Edits to a minibinder against the bacterial protein Acid_4414

The starting design was a 73-residue minibinder with an N-terminal loop and three helices, set against the UPF0235 protein Acid_4414. All structures were generated by a model, and the effects on binding were predicted from those interfaces rather than measured.

Target: MARLTVRVHPRARRSEITGRLGDAWKLALAAPPVDGKANDECVRFLAGWAGVPRSRVRIVTGLTSRIKVVEIEGVPQEDLERRLKASP

Starting design: SRFPISPYEFIGFHEILDEHYPDDPLAREYARRFLALERLEDEADRRGDLAEVIRIDREMRAVFFEFLRRAAA

The predicted pose of the binder on its target:
């Protein structure tokens, strides 16, 4: 099980990890911030990025916040962090 | 609810209020407050200040729930 803190930026052209913010990561989301669409896109993007089904990704805190904590099952924390450091 | 507002969607909330309730005094008041807080949070983000970003995010959430209570009255 892996865990990361993200600050989300909705209304992006494409979903991507765009940089660091302290111990958190900035996450651009290609979704409007309405009707739960930004949360859905956060889960969809991170699942695809981590290579796991959506059912293994959940927002555990921050459903109404730009700062979210996300858990990803099926990925070791070390593997997740290596991928994050390799992102642009 | 008088305003069809989801608790999952306060990000960009001032734009929603401006678009859907341009003449509502309560919506005008809160759109201004949300925009001001968004600008402060974006500034804290630019300087890499995670603690300040988190503090402002908590304030935005408190203002959002305040708005919901007043809109229900």

The binder's N-terminal loop lay between the target's Pro33 and its Thr64–Arg66 loop. Helix 1 formed a salt bridge with target Arg11, and acidic residues on helix 2 paired with target Arg7, Lys26 and Arg66. Helix 3 rested on target Leu21, Ala24 and Ile67. Each round edited the best design so far and was compared with it. Throughout, edited residues belong to the binder and the residues they touch to the target.

Round 1 combined Ile11Leu and Asp45Glu. Loop residue Ile11 had touched Pro10, Pro33 and Arg66, while Asp45 on helix 2 had formed salt bridges with Arg7 and Lys26. The result was a predicted gain, and both edits were kept. Leu11 lay against Pro33, Asp35 and Arg66, with its backbone hydrogen-bonded to Asp35. The longer Glu45 retained the Arg7 bridge, reached Leu21 and hydrogen-bonded to His9. Either edit could explain the gain.

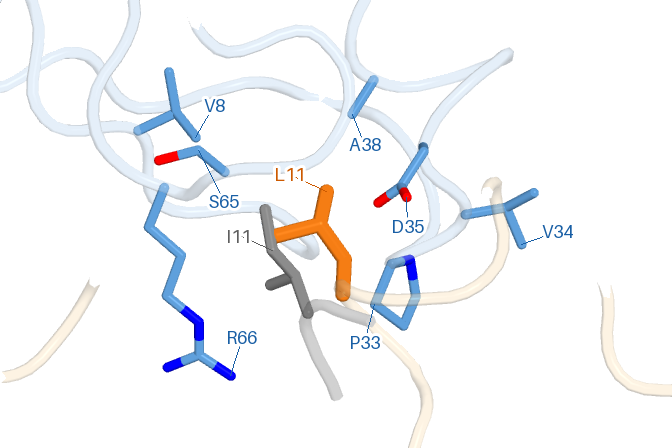
Ile11Leu near target Pro33, Asp35 and Arg66, with the old side chain gray, the new one orange and target residues blue. The close-ups each come from a single predicted structure, whose polar contacts are dashed; the discussion ignores those that don't recur across predictions.

Round 2 made the loop edits Tyr8Asp, Glu9Ser and Asp49Ser. Tyr8 had touched Thr64 and paired its backbone with that of Asp35, Glu9 had made a backbone hydrogen bond to Asp35, and Asp49 had grazed Leu21. The variant scored above its parent and replaced it. Asp8 kept the backbone pairing, the serines made little contact, and binder Phe65 met target Thr64. These contacts offered no clear explanation.

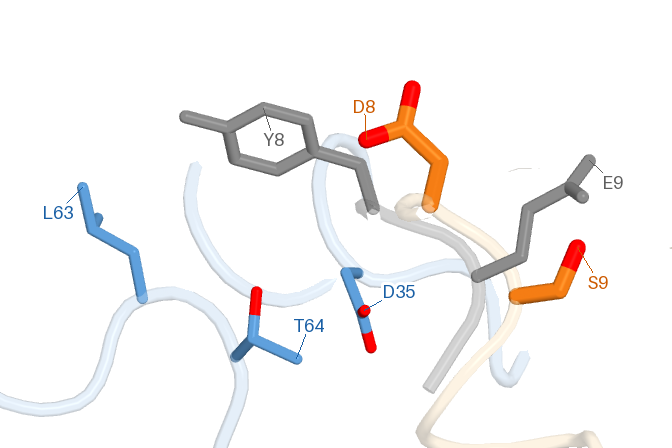
Tyr8Asp and Glu9Ser with target Asp35, Leu63 and Thr64.

Round 3 tried Leu11Pro and Gly12Ala. Leu11 had contacted Pro33 and Asp35, and Gly12 had shared a backbone hydrogen bond with Pro33. The modelled interaction became much weaker. Pro11 turned toward Pro10 and Arg66, Ala12 merely touched Pro33, and the loop's backbone bonds to Asp35 disappeared. Proline lacks an amide hydrogen and alanine is less flexible than glycine, so either may have distorted the loop.

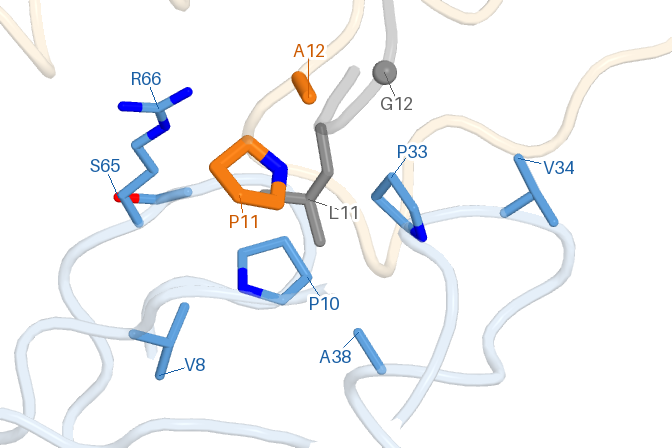
Leu11Pro and Gly12Ala with target Pro10, Pro33 and Arg66.

Round 4 introduced Leu11Val, Gly48Asp and Phe64Leu. Leu11 had sat against Pro33 and Asp35, loop residue Gly48 had brushed Leu21 and Gly22, and Phe64 on helix 3 had covered target Thr64. A predicted loss followed. The pose shifted, Val11 moved to Pro10 and Arg66, and Leu64 scarcely reached Thr64. Binder Ser6 replaced Asp8 in pairing with Asp35, suggesting that the loop had slipped.

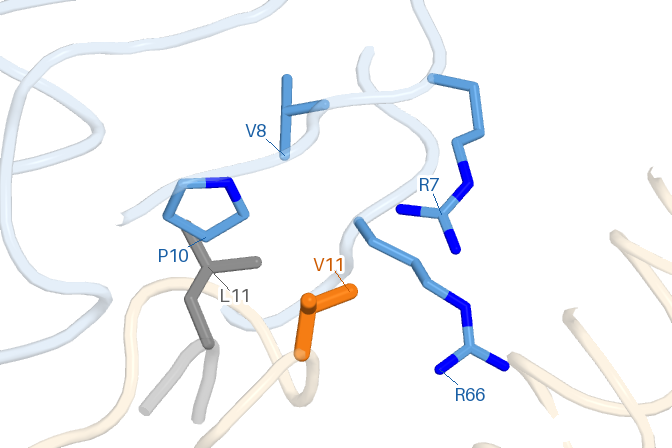
Leu11Val with target Pro10 and Arg66, the old binder laid onto the new pose.

Round 5 applied Glu15Lys, Glu38Ser and Glu45Arg to glutamates that had formed salt bridges with Arg11, Arg66 and Arg7, respectively. The variant scored far below the best design so far and could not be placed reliably. Removing these acids and setting positive charges opposite arginines probably turned attraction into repulsion.

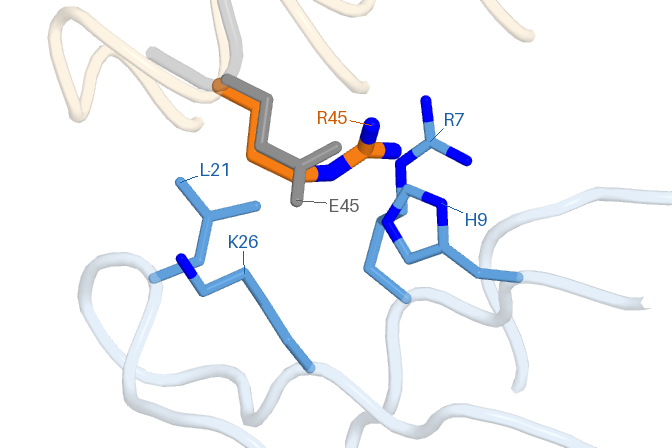
Glu45Arg with target Arg7, His9 and Lys26, the variant laid onto the earlier design's pose.

Round 6 tested His20Arg, at a helix 1 position with no consistent target contact. The modelled interaction was essentially unchanged, and the edit was not kept. Arg20 also stayed clear of the target, which likely explains the indifference.

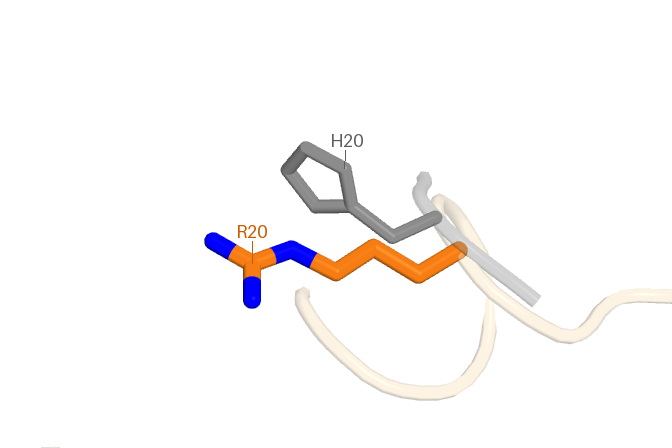
His20Arg, with no target residue close enough to draw.

Round 7 brought together Phe10Ile, Ile54Leu and Asp57Phe. Loop residue Phe10 had lain on Thr64 and Ser65. On helix 3, Ile54 had touched Ile67, and Asp57 had hydrogen-bonded to Ser65 and the Arg66 backbone. The predicted loss was large, with no dependable pose. Phenylalanine cannot make aspartate's side-chain hydrogen bonds, although losing the ring at position 10 may have mattered as much.

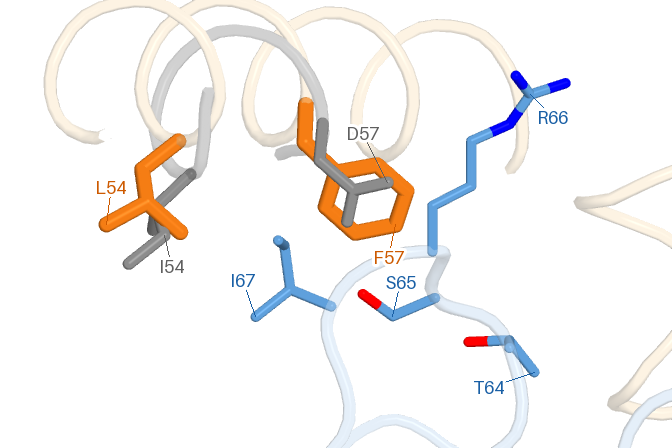
Asp57Phe and Ile54Leu with target Ser65, Arg66 and Ile67.

Round 8 comprised Leu11Thr, Glu45Asp and Ile54Glu. Leu11 had touched Pro33 and Asp35, Glu45 had spanned Arg7, His9, Leu21 and Lys26, and Ile54 had rested on Ile67. The modelled interaction weakened sharply. In a shifted pose, Thr11 hydrogen-bonded to Arg7, while Asp45 bridged Arg7 and Lys26 but missed His9. Glu54 put a charge against hydrophobic Ile67, one plausible cost alongside the displaced loop.

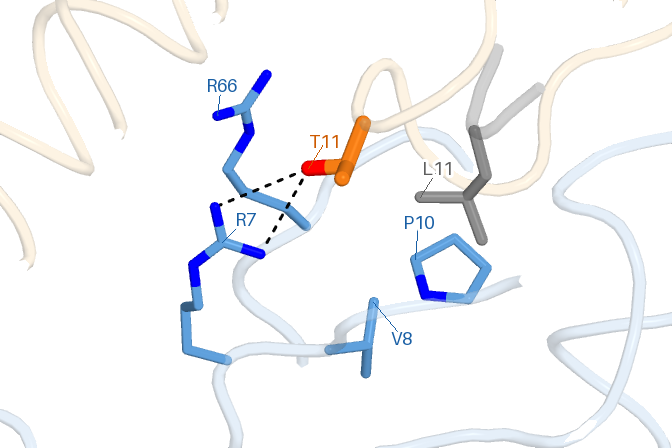
Leu11Thr with target Arg7 and Pro10, the old binder laid onto the new pose.

Round 9 made the single edit Arg61Val on helix 3, where arginine had touched Ser65 and hydrogen-bonded to the Thr64 backbone. This gave a predicted gain and was carried forward. Val61 kept the Ser65 contact without the hydrogen bond. A compact, neutral side chain may fit better here than a long cation close to target Arg66.

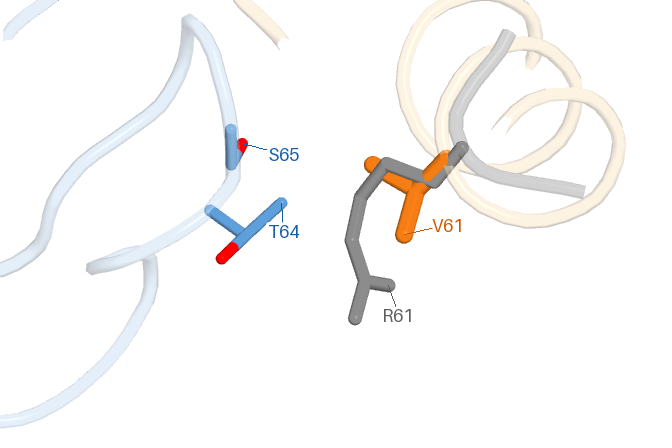
Arg61Val with target Thr64 and Ser65.

Round 10 examined Phe10Leu alone. Phe10 had packed against Thr64 and Ser65, with its backbone bonded to Asp35. The variant scored far below its parent. Leu10 only skimmed Thr64 and Arg66, and binder Asp8 switched its backbone pairing from Asp35 to Pro33. The broad ring seemed to hold the loop in register in a way that leucine could not.

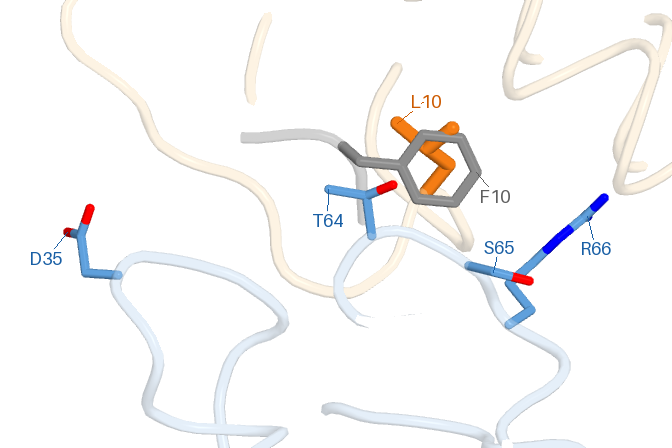
Phe10Leu with target Asp35, Thr64, Ser65 and Arg66.

Round 11 combined Phe10Asp, Leu11Ile and Glu15Leu. Phe10 had contacted Thr64 and Ser65, Leu11 had contacted Pro33 and Asp35, and Glu15 had paired with Arg11. A large predicted loss resulted. Asp10 hardly touched the target, Ile11 spread toward Thr64 and Ser65, and Leu15 traded the salt bridge for contact with Pro33. The new packing apparently could not replace the ring and the charge pair.

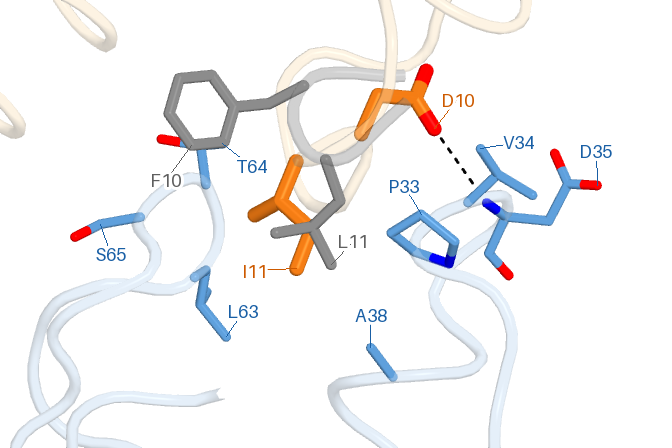
Leu11Ile and Phe10Asp with target Pro33, Asp35, Thr64 and Ser65.

Round 12 paired Ser9Thr with Asp57Glu. Ser9 had grazed Asp35, and Asp57 had hydrogen-bonded to Ser65 and the Arg66 backbone. The modelled interaction grew far weaker. Glu57 preserved those bonds, but binder residues 8, 10 and 11 lost their backbone bonds to Asp35. Either the branched threonine or the longer acid may have displaced the loop.

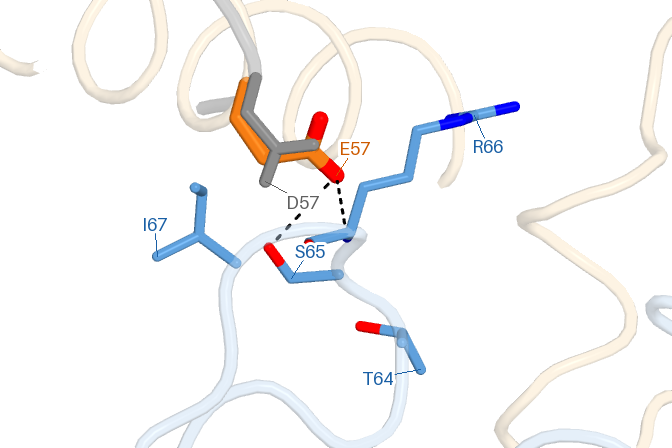
Asp57Glu with target Ser65, Arg66 and Ile67.

Round 13 tested Pro7Asp, at a loop position only lightly touching Asp35 and Thr64. It scored below the best design so far. Asp7 made the same faint contacts, so the cost may have come from losing proline's rigidity or adding an acid near target Asp35.

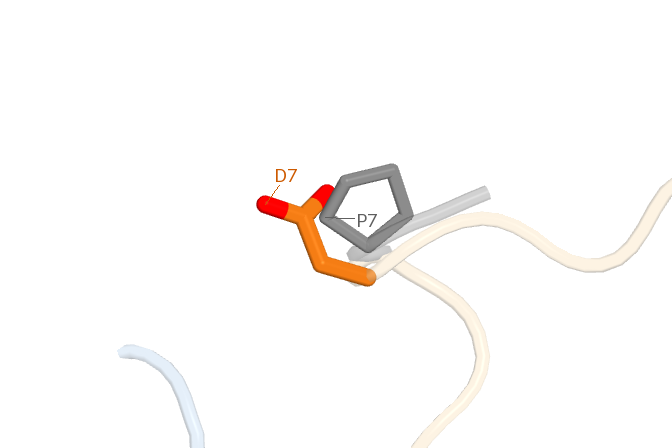
Pro7Asp, with no target residue close enough to draw.

Round 14 introduced Ser6Asp and Asp24Glu in loops and Ile16Thr on helix 1. None of the old residues had touched the target consistently. The modelled interaction became stronger, and all three edits were adopted. The new residues made no lasting contact either, leaving the gain unexplained by the interface.

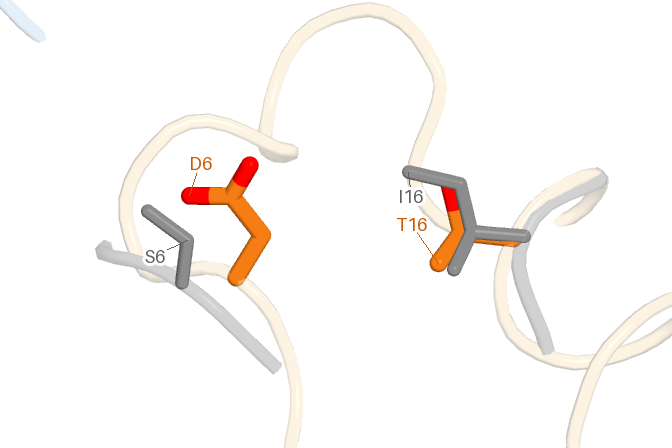
Ser6Asp and Ile16Thr, with no target residue close enough to draw.

Round 15 tried Phe10His, replacing the ring that had covered Thr64 and Ser65. The predicted loss was large. His10 touched only Thr64, and binder Asp8 and Leu11 lost their backbone bonds to Asp35. A smaller, more polar ring appeared insufficient to anchor the loop.

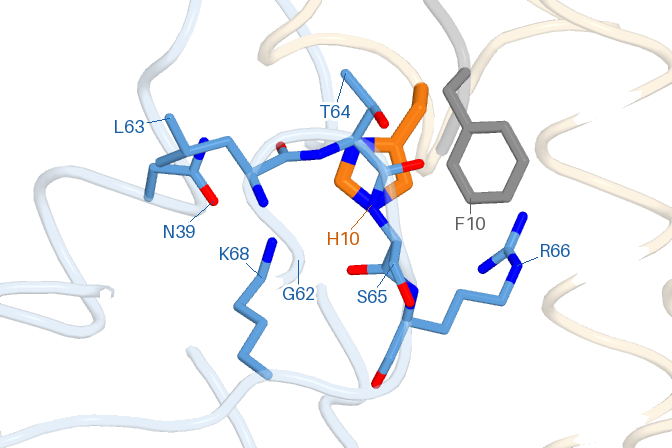
Phe10His with target Thr64, Ser65 and Arg66.

Round 16 made Asp8His, Leu11Ala and Phe65Ser. Asp8 had hydrogen-bonded to the backbones of Asp35 and Gly36, Leu11 had touched Pro33 and Asp35, and Phe65 on helix 3 had met target Thr64. The variant scored well below its parent. His8 moved to Leu63, Ala11 retained only Pro33, and the new serine lost contact. The loop's release from Asp35 probably contributed.

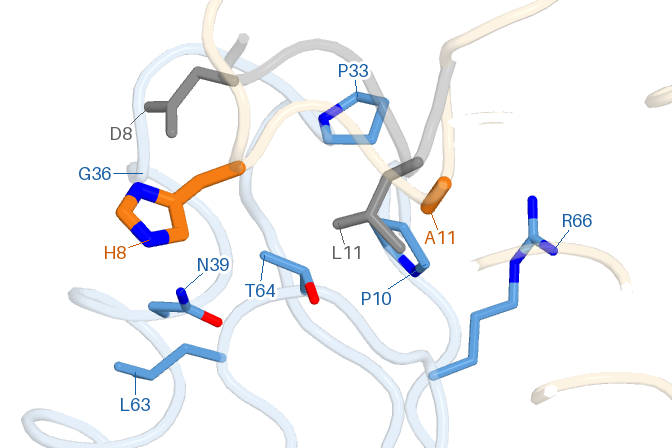
Leu11Ala and Asp8His with target Pro33, Gly36 and Leu63.

Round 17 applied Phe10Ser, Leu50Val and Phe65Leu. Both phenylalanines had rested on Thr64, and Leu50 on helix 3 had lain against Leu21, Asp23 and Ala24. A large predicted loss followed, and the binder's position became uncertain. Every edit shrank a hydrophobic side chain, although earlier rounds suggested that losing Phe10 could have sufficed.

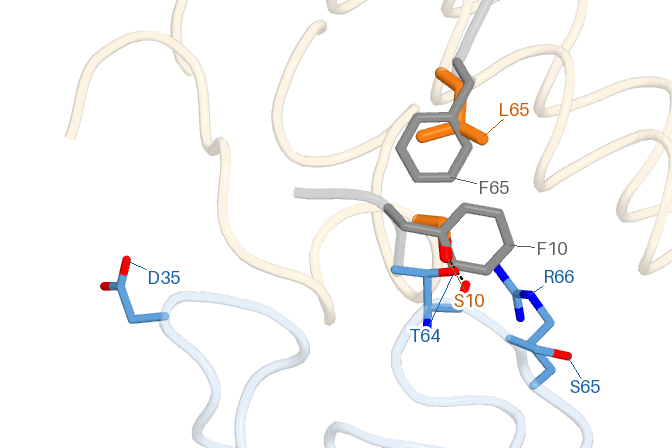
Phe10Ser and Phe65Leu with target Asp35, Thr64 and Ser65.

Round 18 combined Ser9Trp, Gly12Thr and Glu15Asp. Ser9 had brushed Asp35, Gly12 had bonded to the Pro33 backbone, and Glu15 had paired with Arg11. The modelled interaction was much weaker. Trp9 found no stable partner, and Asp15 kept the salt bridge. Thr12 touched Arg11 and Pro33 but lacked the backbone bond, as alanine had, suggesting little room for a side chain there.

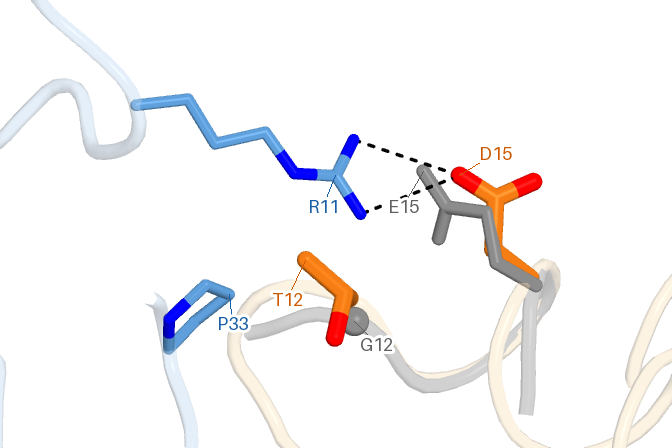
Gly12Thr and Glu15Asp with target Arg11 and Pro33.

Round 19 made Leu11Ser, Glu41Trp and Phe65Leu. Leu11 had contacted Pro33 and Asp35, Glu41 on helix 2 had bridged Arg7 and Arg66, and Phe65 had touched Thr64. The variant scored far below the best design so far. Ser11 kept the backbone bond to Asp35 and added a side-chain one, but Leu65 lost contact and Trp41 lay against the arginines without balancing their charge. Binder Asp42 also lost its bridge to Arg7, so poorer charge pairing probably played a part.

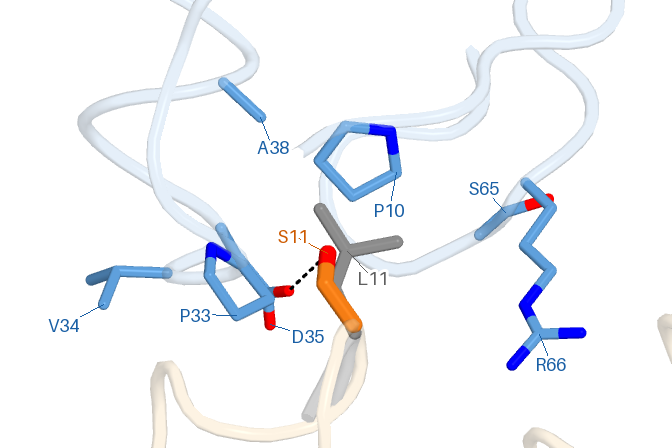
Leu11Ser with target Pro33, Asp35 and Arg66.

The best design overall came from round 14. It carried Ser6Asp, Tyr8Asp, Glu9Ser, Ile11Leu, Ile16Thr, Asp24Glu, Asp45Glu, Asp49Ser and Arg61Val, and showed a large predicted gain over the start, with a confidently modelled interface.

Final design: SRFPIDPDSFLGFHETLDEHYPDEPLAREYARRFLALERLEDEAERRGSLAEVIRIDREMVAVFFEFLRRAAA

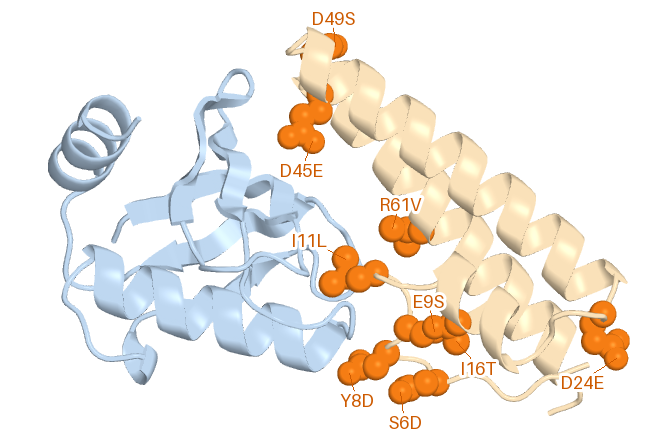
The whole final complex, with the target pale blue, the binder pale orange and side chains that differ from the start as orange spheres.

The predictions favored a binder loop whose backbone hydrogen-bonded to target Asp35 through residues 8, 10 and 11, and to target Pro33 through Gly12. Phe10 was the best-supported side-chain requirement, since both leucine and histidine alone brought large predicted losses. Pro7 was preferred to aspartate. Leucine at 11 and glycine at 12 were also favored, although their replacements always came with other edits.

On the helices, the predictions favored acids at binder positions 15, 38, 41, 42 and 45, facing target Arg11, Arg66 and Arg7, and Asp57 for hydrogen bonds to target Ser65 and Arg66. Hydrophobic residues at 50, 53 and 54 covered target Leu21 and Ile67, and the binder's Phe64 and Phe65 covered target Thr64. These preferences rested on contacts and combined edits, whereas valine over arginine at 61 was tested alone. The predictions argued against positive charges opposite the target's arginines, smaller or polar residues at its hydrophobic contacts, and edits that pulled the loop away from target Asp35.